# Sequence swaps in a minibinder against a DUF3617 family protein

Target, a DUF3617 family protein from Rhodobacterales: MIRAGVIAMLAAGPAIAGPDCYQRFYSDAHMAANPTQGVQGLVLHFHPIEGGTRGVQLWAELTPEMESLASETLGQRYYSDMRCEAAGPDVEGADPAAETCFDLCDLGFIQIVEESDSRLLIRSFGLGLHGNSTTCSGGAVLADRGETSGYVVTTFRLDGAAEADCEG

Starting binder, 71 residues: MRYFQTIRLIDGPLSVYFEDDDPFDLDAIRDALAPFFGPDAVLDLDPDEKTLEIEAGGKIYRARIFVSLLH

Folding the sequences together gives this model.
């Protein structure tokens, strides 16, 4: 009976502060001020992977304009499942020392450039997103549209959130 | 419009991040670099080439500026 306290301490959750879930849903005012922004909301969930690295499940809600470029059916969520590495690629604009998470379907990557209890900064180099999480086909991207074609490198600021907010 | 800027030394491991409404705001760049090069470093910014020369402590450092939007 008395040993129950020790077991509870051993079963205690993470000793280090910081959530595994981050999210941002942009206001109508923000979206109106940023007409090239195709992402109106996103959720990012870190999870452990064997071997001491971590993975990311990310999903996004797109503006109707951006979504219509990728799909005839509106109102979907778009996904990326990623595996992170402690160092980044030798790609122009990328920080080779920043933690970099690569899409498992080889549709690009993001970099974690700031992480704290309350906020996360992720930098997208045109990460491709899937309307069906099991399909390795792109069409939507986690980035703003460029002037001529493609996309621009875009940094998103996310807020720390409860685990339940990522379990959707 | 808000920008997230990266200044990366060409010949070293230093990367410096900052936010600003102007992607090439020299005052913001100076403030971001001051902890590393001092407040009196001489800066020569080329916005077209996205390059920066930094003169401090009798040495010249070269850096590139990488621009991204911040949301």
């Amino acid at each position: 009976m008395i040993r129950a306290g020790v077991i509870a301490m051993l079963a205690a959750g993470p000793a280090i502060a910081g959530p595994d879930c981050y999210q941002r849903f942009y206001s109508d005012a923000h979206m109106a001020a940023n007409p090239t922004q195709g992402v109106q909301g996103l959720v990012l969930h870190f999870h452990p992977i064997e071997g001491g690295t971590r993975g990311v499940q990310l999903w996004a809600e797109l503006t109707p304009e951006m979504e219509s470029l990728a799909s005839e059916t509106l109102g979907q969520r778009y996904y990326s499942d990623m595996r992170c590495e402690a160092a980044g690629p030798d790609v122009e604009g990328a920080d080779p020392a920043a933690e970099t998470c690569f899409d498992l379907c080889d549709l690009g990557f993001i970099q974690i450039v700031e992480e704290s209890d309350s906020r996360l900064l992720i930098r997208s180099f045109g990460l491709g997103l899937h309307g069906n999480s099991t399909t390795c086909s792109g069409g939507a991207v986690l980035a703003d549209r460029g002037e001529t074609s493609g996309y621009v490198v875009t940094t998103f600021r996310l807020d720390g959130a409860a685990e339940a907010d990522c379990e959707g | 419009m808000r920008y997230f800027q990266t200044i990366r030394l060409i010949d070293g491991p230093l990367s410096v991040y900052f936010e600003d409404d102007d992607p090439f705001d020299l005052d913001a760049i100076r403030d971001a670099l001051a902890p590393f090069f001092g407040p009196d470093a001489v800066l020569d910014l080329d916005p077209d080439e996205k390059t920066l020369e930094i003169e401090a402590g009798g040495k010249i450092y070269r850096a590139r500026i990488f621009v991204s939007l911040l949301h």

The binder starts with its last strand, strand 5, paired with target Val153 and Thr155, and its terminal His71 among target Tyr26, Gln37, Asp144 and Phe156. Strands 1 and 2 face target Val113 and Leu121, several arginines, and a loop carrying Asp95.

All structures and outcomes here are computed predictions, not measurements. Each mutant is compared with the parent sequence, the best design so far.

1. After S68W+H71L, does predicted binding go down? Result: Yes, it goes down, and the parent sequence stays. In strand 5, Ser68 hydrogen-bonds to target Thr155, and His71 to target Gln37 and Asp144. Tryptophan may be too bulky, and leucine's side chain cannot hydrogen-bond, but the mutant has no reliable pose and neither swap can be singled out.

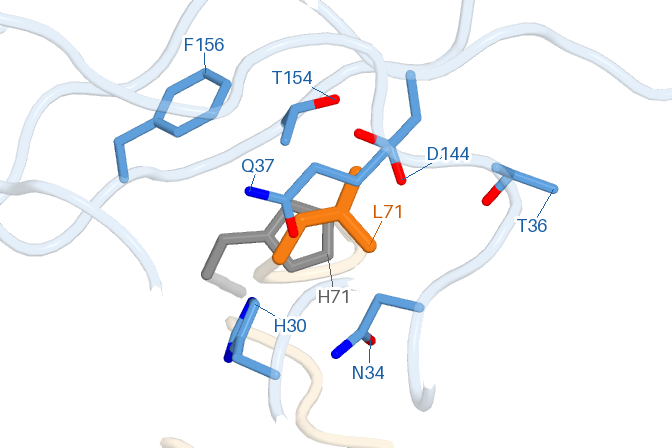
H71L on the earlier pose, old side chain gray and new orange, with target residues including Gln37, Asp144 and Phe156 in blue. Here and below, any dashes link polar atoms that lie close in one sampled model; the description keeps to bonds found in a majority of the models.

2. After E19K+L69V, how well is the binder expected to bind? Result: Probably less well, so both swaps are dropped. Glu19, in strand 2, forms salt bridges with target Arg119 and Arg157, while Leu69, in strand 5, rests against target Asp144 and Val152. Lysine could repel the arginines and valine has less reach, though the mutant's placement is too uncertain to confirm either idea.

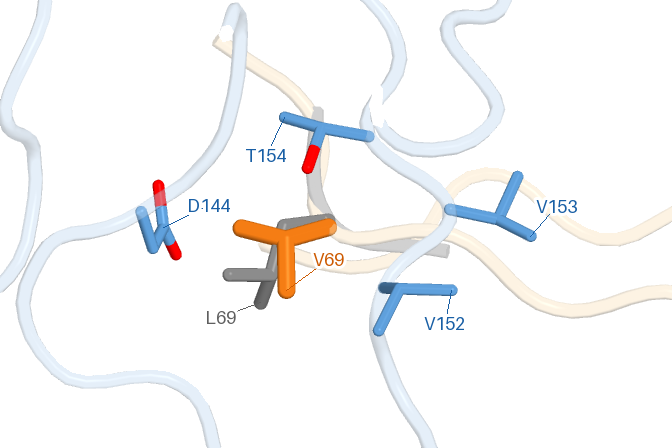
L69V beside target Asp144, Val152, Val153 and Thr154.

3. Would F66Y tighten or loosen the modelled grip? Result: Neither, likely, and the parent sequence stays. Phe66, in strand 5, lies against target Glu92 and Gly93. Tyrosine keeps only the Gly93 contact, and its hydroxyl finds no partner.

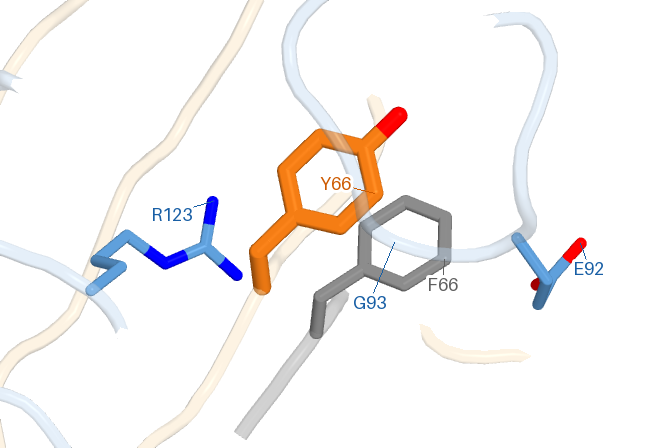
F66Y with target Glu92, Gly93 and Arg123.

4. Would S15A strengthen predicted binding? Result: No, it stays roughly level, and the swap is not kept. Without its hydroxyl, this strand 2 residue grazes target Met9 instead of Asp95. The pose shifts, adding contacts with target Pro96, Ala97 and Val113 but breaking binder Glu19's salt bridge to Arg119, changes that may cancel out.

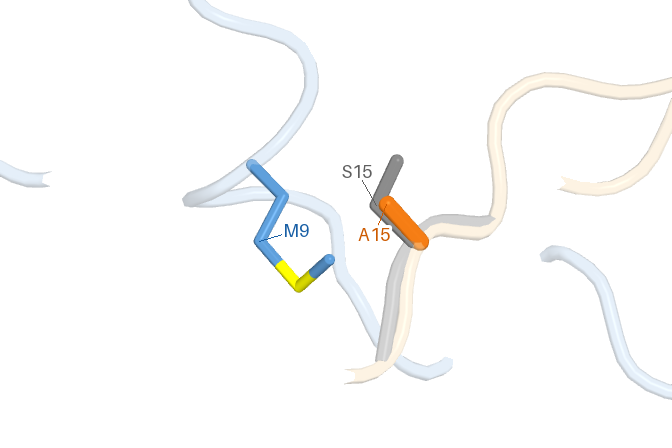
S15A near target Met9, with the old binder laid onto the new pose.

5. What is the predicted outcome of Y17T? Result: An improvement, and this mutant becomes the parent sequence. Tyr17, in strand 2, hydrogen-bonds to target Asp95. In a shifted pose, threonine instead bonds to the backbone of target Ile7 through both backbone and side chain. Threonine favors strands, which may encourage this pairing. Binder Lys50 also gains a salt bridge with target Glu92.

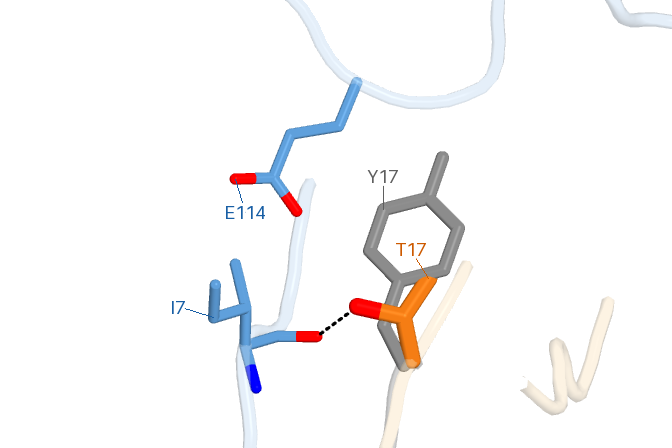
Y17T near target Ile7 and Glu114, with the old binder laid onto the new pose.

6. After F66Y in this new parent sequence, does computed binding go down? Result: No, it goes up, and Tyr66 is kept. Both rings lie along target Gly93 to Pro96, and binder Lys50 loses its salt bridge, so the contacts do not explain the gain. The same swap is neutral in mutant 3, suggesting that its value depends on the surrounding sequence and pose.

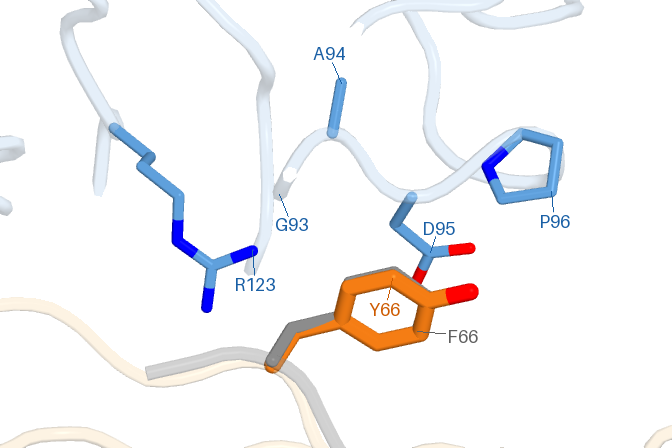
F66Y with target Gly93 to Pro96 and Arg123.

7. After K50H, how well is the binder predicted to bind? Result: Probably about as well as before, and Lys50 stays. This strand 4 lysine now only brushes target Glu92, and histidine makes no lasting contact, so there seems little to lose.

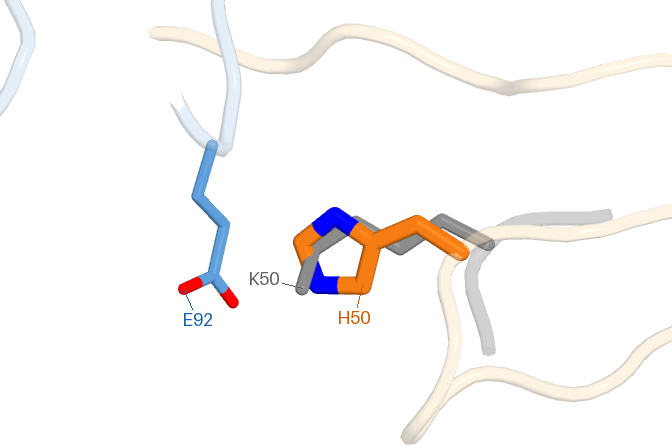
K50H near target Glu92.

8. Would F4Q+T17Y+L69P tighten or loosen the predicted grip? Result: Likely neither, and none is kept. The pose shifts, and binder residue 4, in strand 1, moves from target Val113 and Leu121 to Thr155. Thr17 only grazes target Glu114 in this parent, whereas tyrosine reaches Asp95 and Val113. Pro69, lacking an amide hydrogen, loses the backbone bond to target Val153 but retains the one to Thr155. Gains and losses may balance.

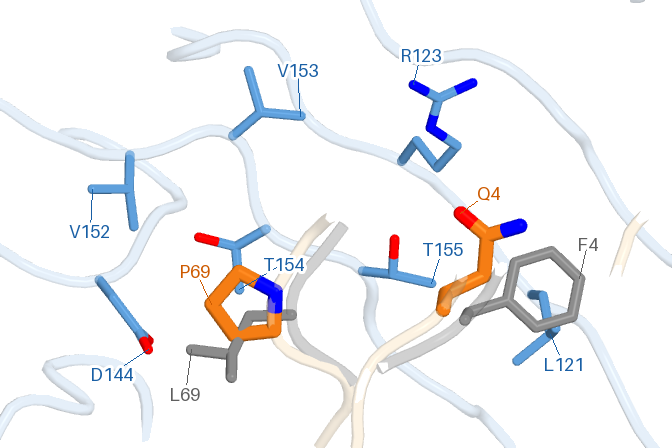
L69P and F4Q with target Leu121, Arg123, Asp144 and Val152 to Thr155.

9. Would F4L+L69I strengthen the modelled grip? Result: Yes, and both swaps carry forward. Leu4 keeps target Leu121 and trades Val113 for Thr155. Ile69 trades target Asp144 for Thr154 while preserving the backbone pairing. Branched isoleucine suits a strand, but either swap could be responsible.

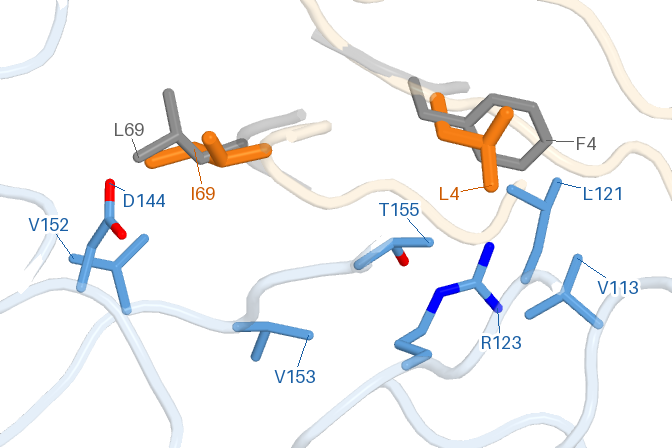
L69I and F4L with target residues including Val113, Leu121, Val152 and Thr155.

10. What is the computed outcome of S15A+F18V+H71R? Result: An improvement, and all three join the parent sequence. Strand 2 now pairs with the target's N-terminal stretch. Previously without steady contacts, binder residue 15 makes a backbone bond to target Met9, and residue 18 brushes Ala4 and Gly5. Binder Thr17 and Glu19 bond to that stretch too. Arg71 forms a salt bridge with target Asp144, where histidine offers a hydrogen bond. Either region could supply the gain.

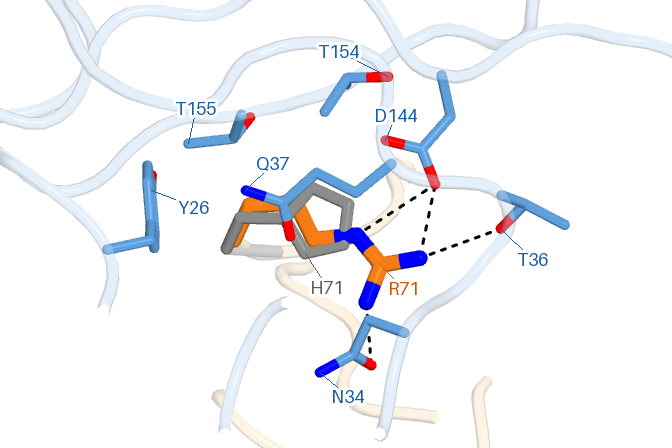
H71R among target residues including Tyr26, Asn34, Gln37 and Asp144.

11. After L4Q+F36V+R71H, does predicted binding fall? Result: No, it rises, and all three are kept. Gln4 hydrogen-bonds to target Arg123, as leucine's side chain cannot. In helix 1, Val36 meets target Val6, where phenylalanine meets Ala8. His71 gives up the salt bridge but hydrogen-bonds to target Asp144 and touches His30. Strand 2 also slides two residues along its partner strand, so the credit cannot be assigned to one swap.

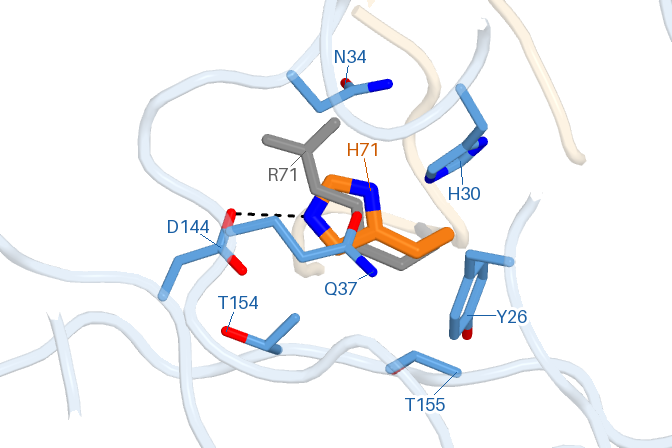
R71H among target residues including Tyr26, His30, Gln37 and Asp144.

12. After E19D+D21G, how well is the binder expected to hold? Result: Probably less well, so the parent sequence stays. Glu19 makes a backbone bond and a salt bridge with target Arg3. Aspartate loses both, perhaps because it is shorter, though it still reaches target Arg119. Binder loop residue 21 has no stable contact in either form, but glycine could add unhelpful flexibility.

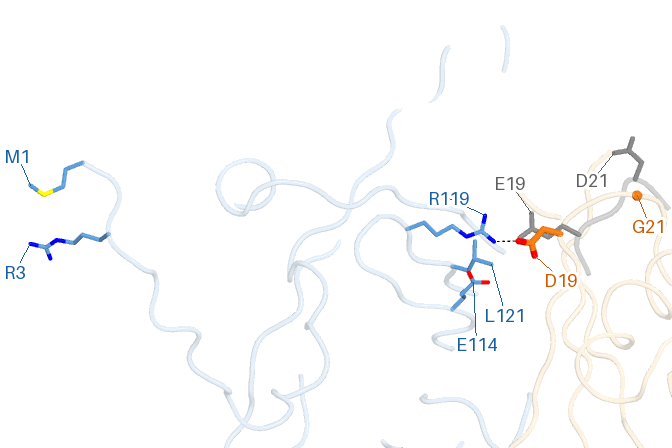
E19D and D21G with target Met1, Arg3, Glu114, Arg119 and Leu121.

13. Would L70T tighten or loosen the computed grip? Result: Loosen it greatly, so Leu70 stays. Both strand 5 residues sit against target Thr155, and threonine even adds a hydrogen bond to its backbone. However, binder Gln4 loses its Val113 contact and its backbone bond to Arg123. Leucine's nonpolar bulk may help seat the binder, though the contacts hardly explain so large a drop.

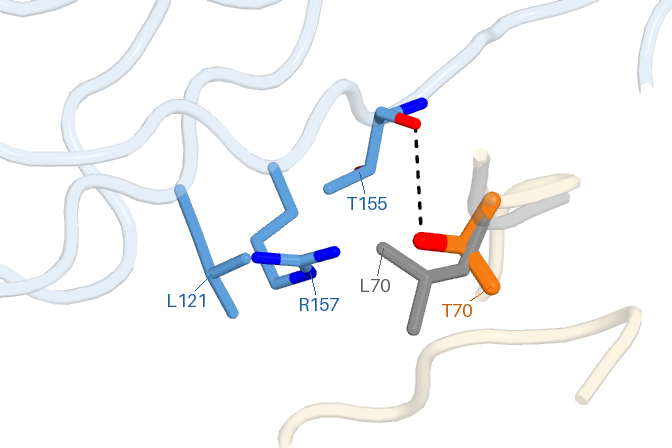
L70T with target Leu121, Thr155 and Arg157.

14. Would V18Y strengthen the predicted grip? Result: No, it weakens it, and Val18 stays. Valine lightly touches target Ile2 to Ala4, while tyrosine finds no steady contact. Binder Gln4 and Tyr66 also lose their backbone bonds to target Arg123. A large ring may fit poorly beside the paired strands.

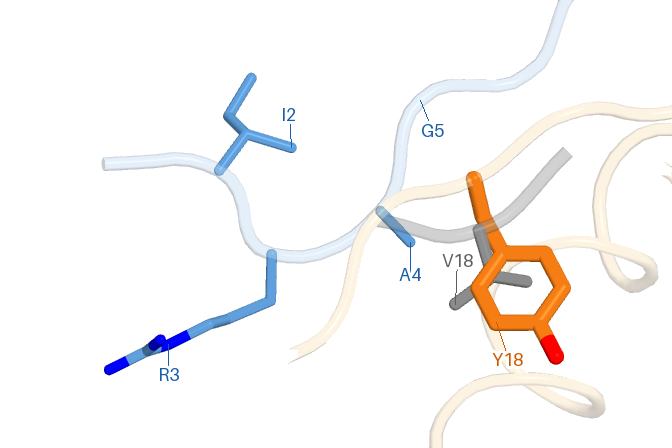
V18Y beside target Ile2 to Gly5.

15. What is the modelled outcome of T17F+E19Y? Result: A reduction in binding, and neither swap is kept. Thr17's bonds to target Gly5 give way to glancing contacts with Val113 and Glu114. Tyr19 reaches target Glu114 and Leu121 but loses the backbone bond to Arg3 and the salt bridges with Arg3 and Arg119. The aromatic contacts apparently cannot replace strand pairing and charge.

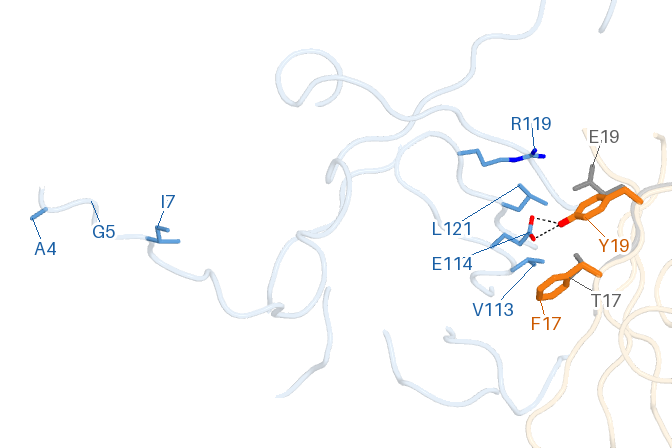
E19Y and T17F with target residues including Gly5, Glu114, Arg119 and Leu121.

16. After A15T+E55R+Y66E, does predicted binding go down? Result: Yes, sharply, and the parent sequence stays. Thr15 loses alanine's backbone bond and packing with target Ile7. Glu66 retains only Gly93 of tyrosine's target contacts, and its charge may be unwelcome near Asp95. Binder residue 55, in strand 4, has no lasting contact either way. The three effects cannot be separated.

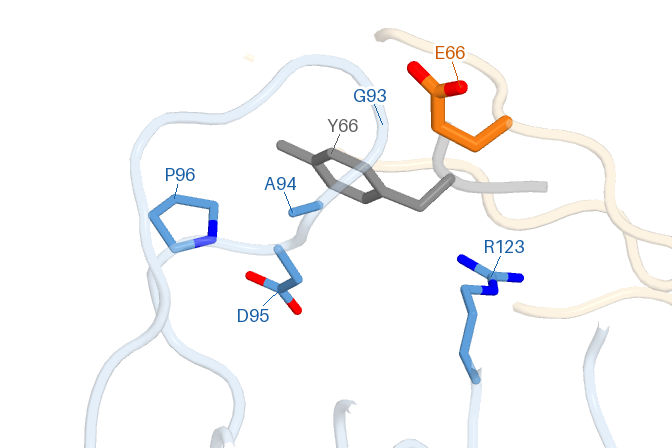
Y66E with target Gly93 to Pro96 and Arg123.

The best design is mutant 11, which carries F4Q+S15A+Y17T+F18V+F36V+F66Y+L69I relative to the start. It is predicted to bind far better than the starting binder, with a confidently modelled interface.

Final sequence: MRYQQTIRLIDGPLAVTVEDDDPFDLDAIRDALAPVFGPDAVLDLDPDEKTLEIEAGGKIYRARIYVSILH

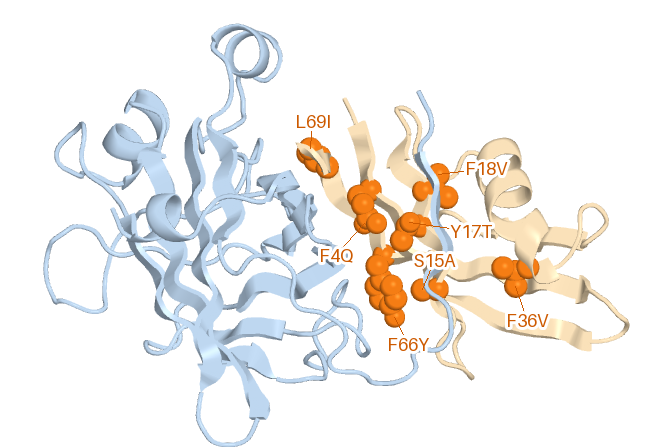
The final complex, target pale blue and binder pale orange, with side chains that differ from the start as orange spheres.

What does this target want from a binder? The predictions favor backbone pairing in two places. Binder Ala15, Thr17 and Glu19 pair with target Ile7, Gly5 and Arg3, with compact side chains preferred at 15, 17 and 18, and glutamate at 19 to reach Arg3 and Arg119. Binder strand 5 pairs with target Thr155 and Arg157, using a small hydroxyl side chain at 68 and aliphatic ones at 69 and 70. Position 71 suits a hydrogen-bonding residue facing target Gln37 and Asp144, and both histidine and arginine appear in improved mutants. Binder Tyr66 covers the target's Gly93 to Pro96 loop, and Gln4 bonds to target Arg123.

The predictions most directly disfavor threonine at binder position 70 and tyrosine at 18. Combined swaps also caution against glutamate at 66, threonine at 15, replacing Glu19, bulk at 68 and a nonpolar residue at 71.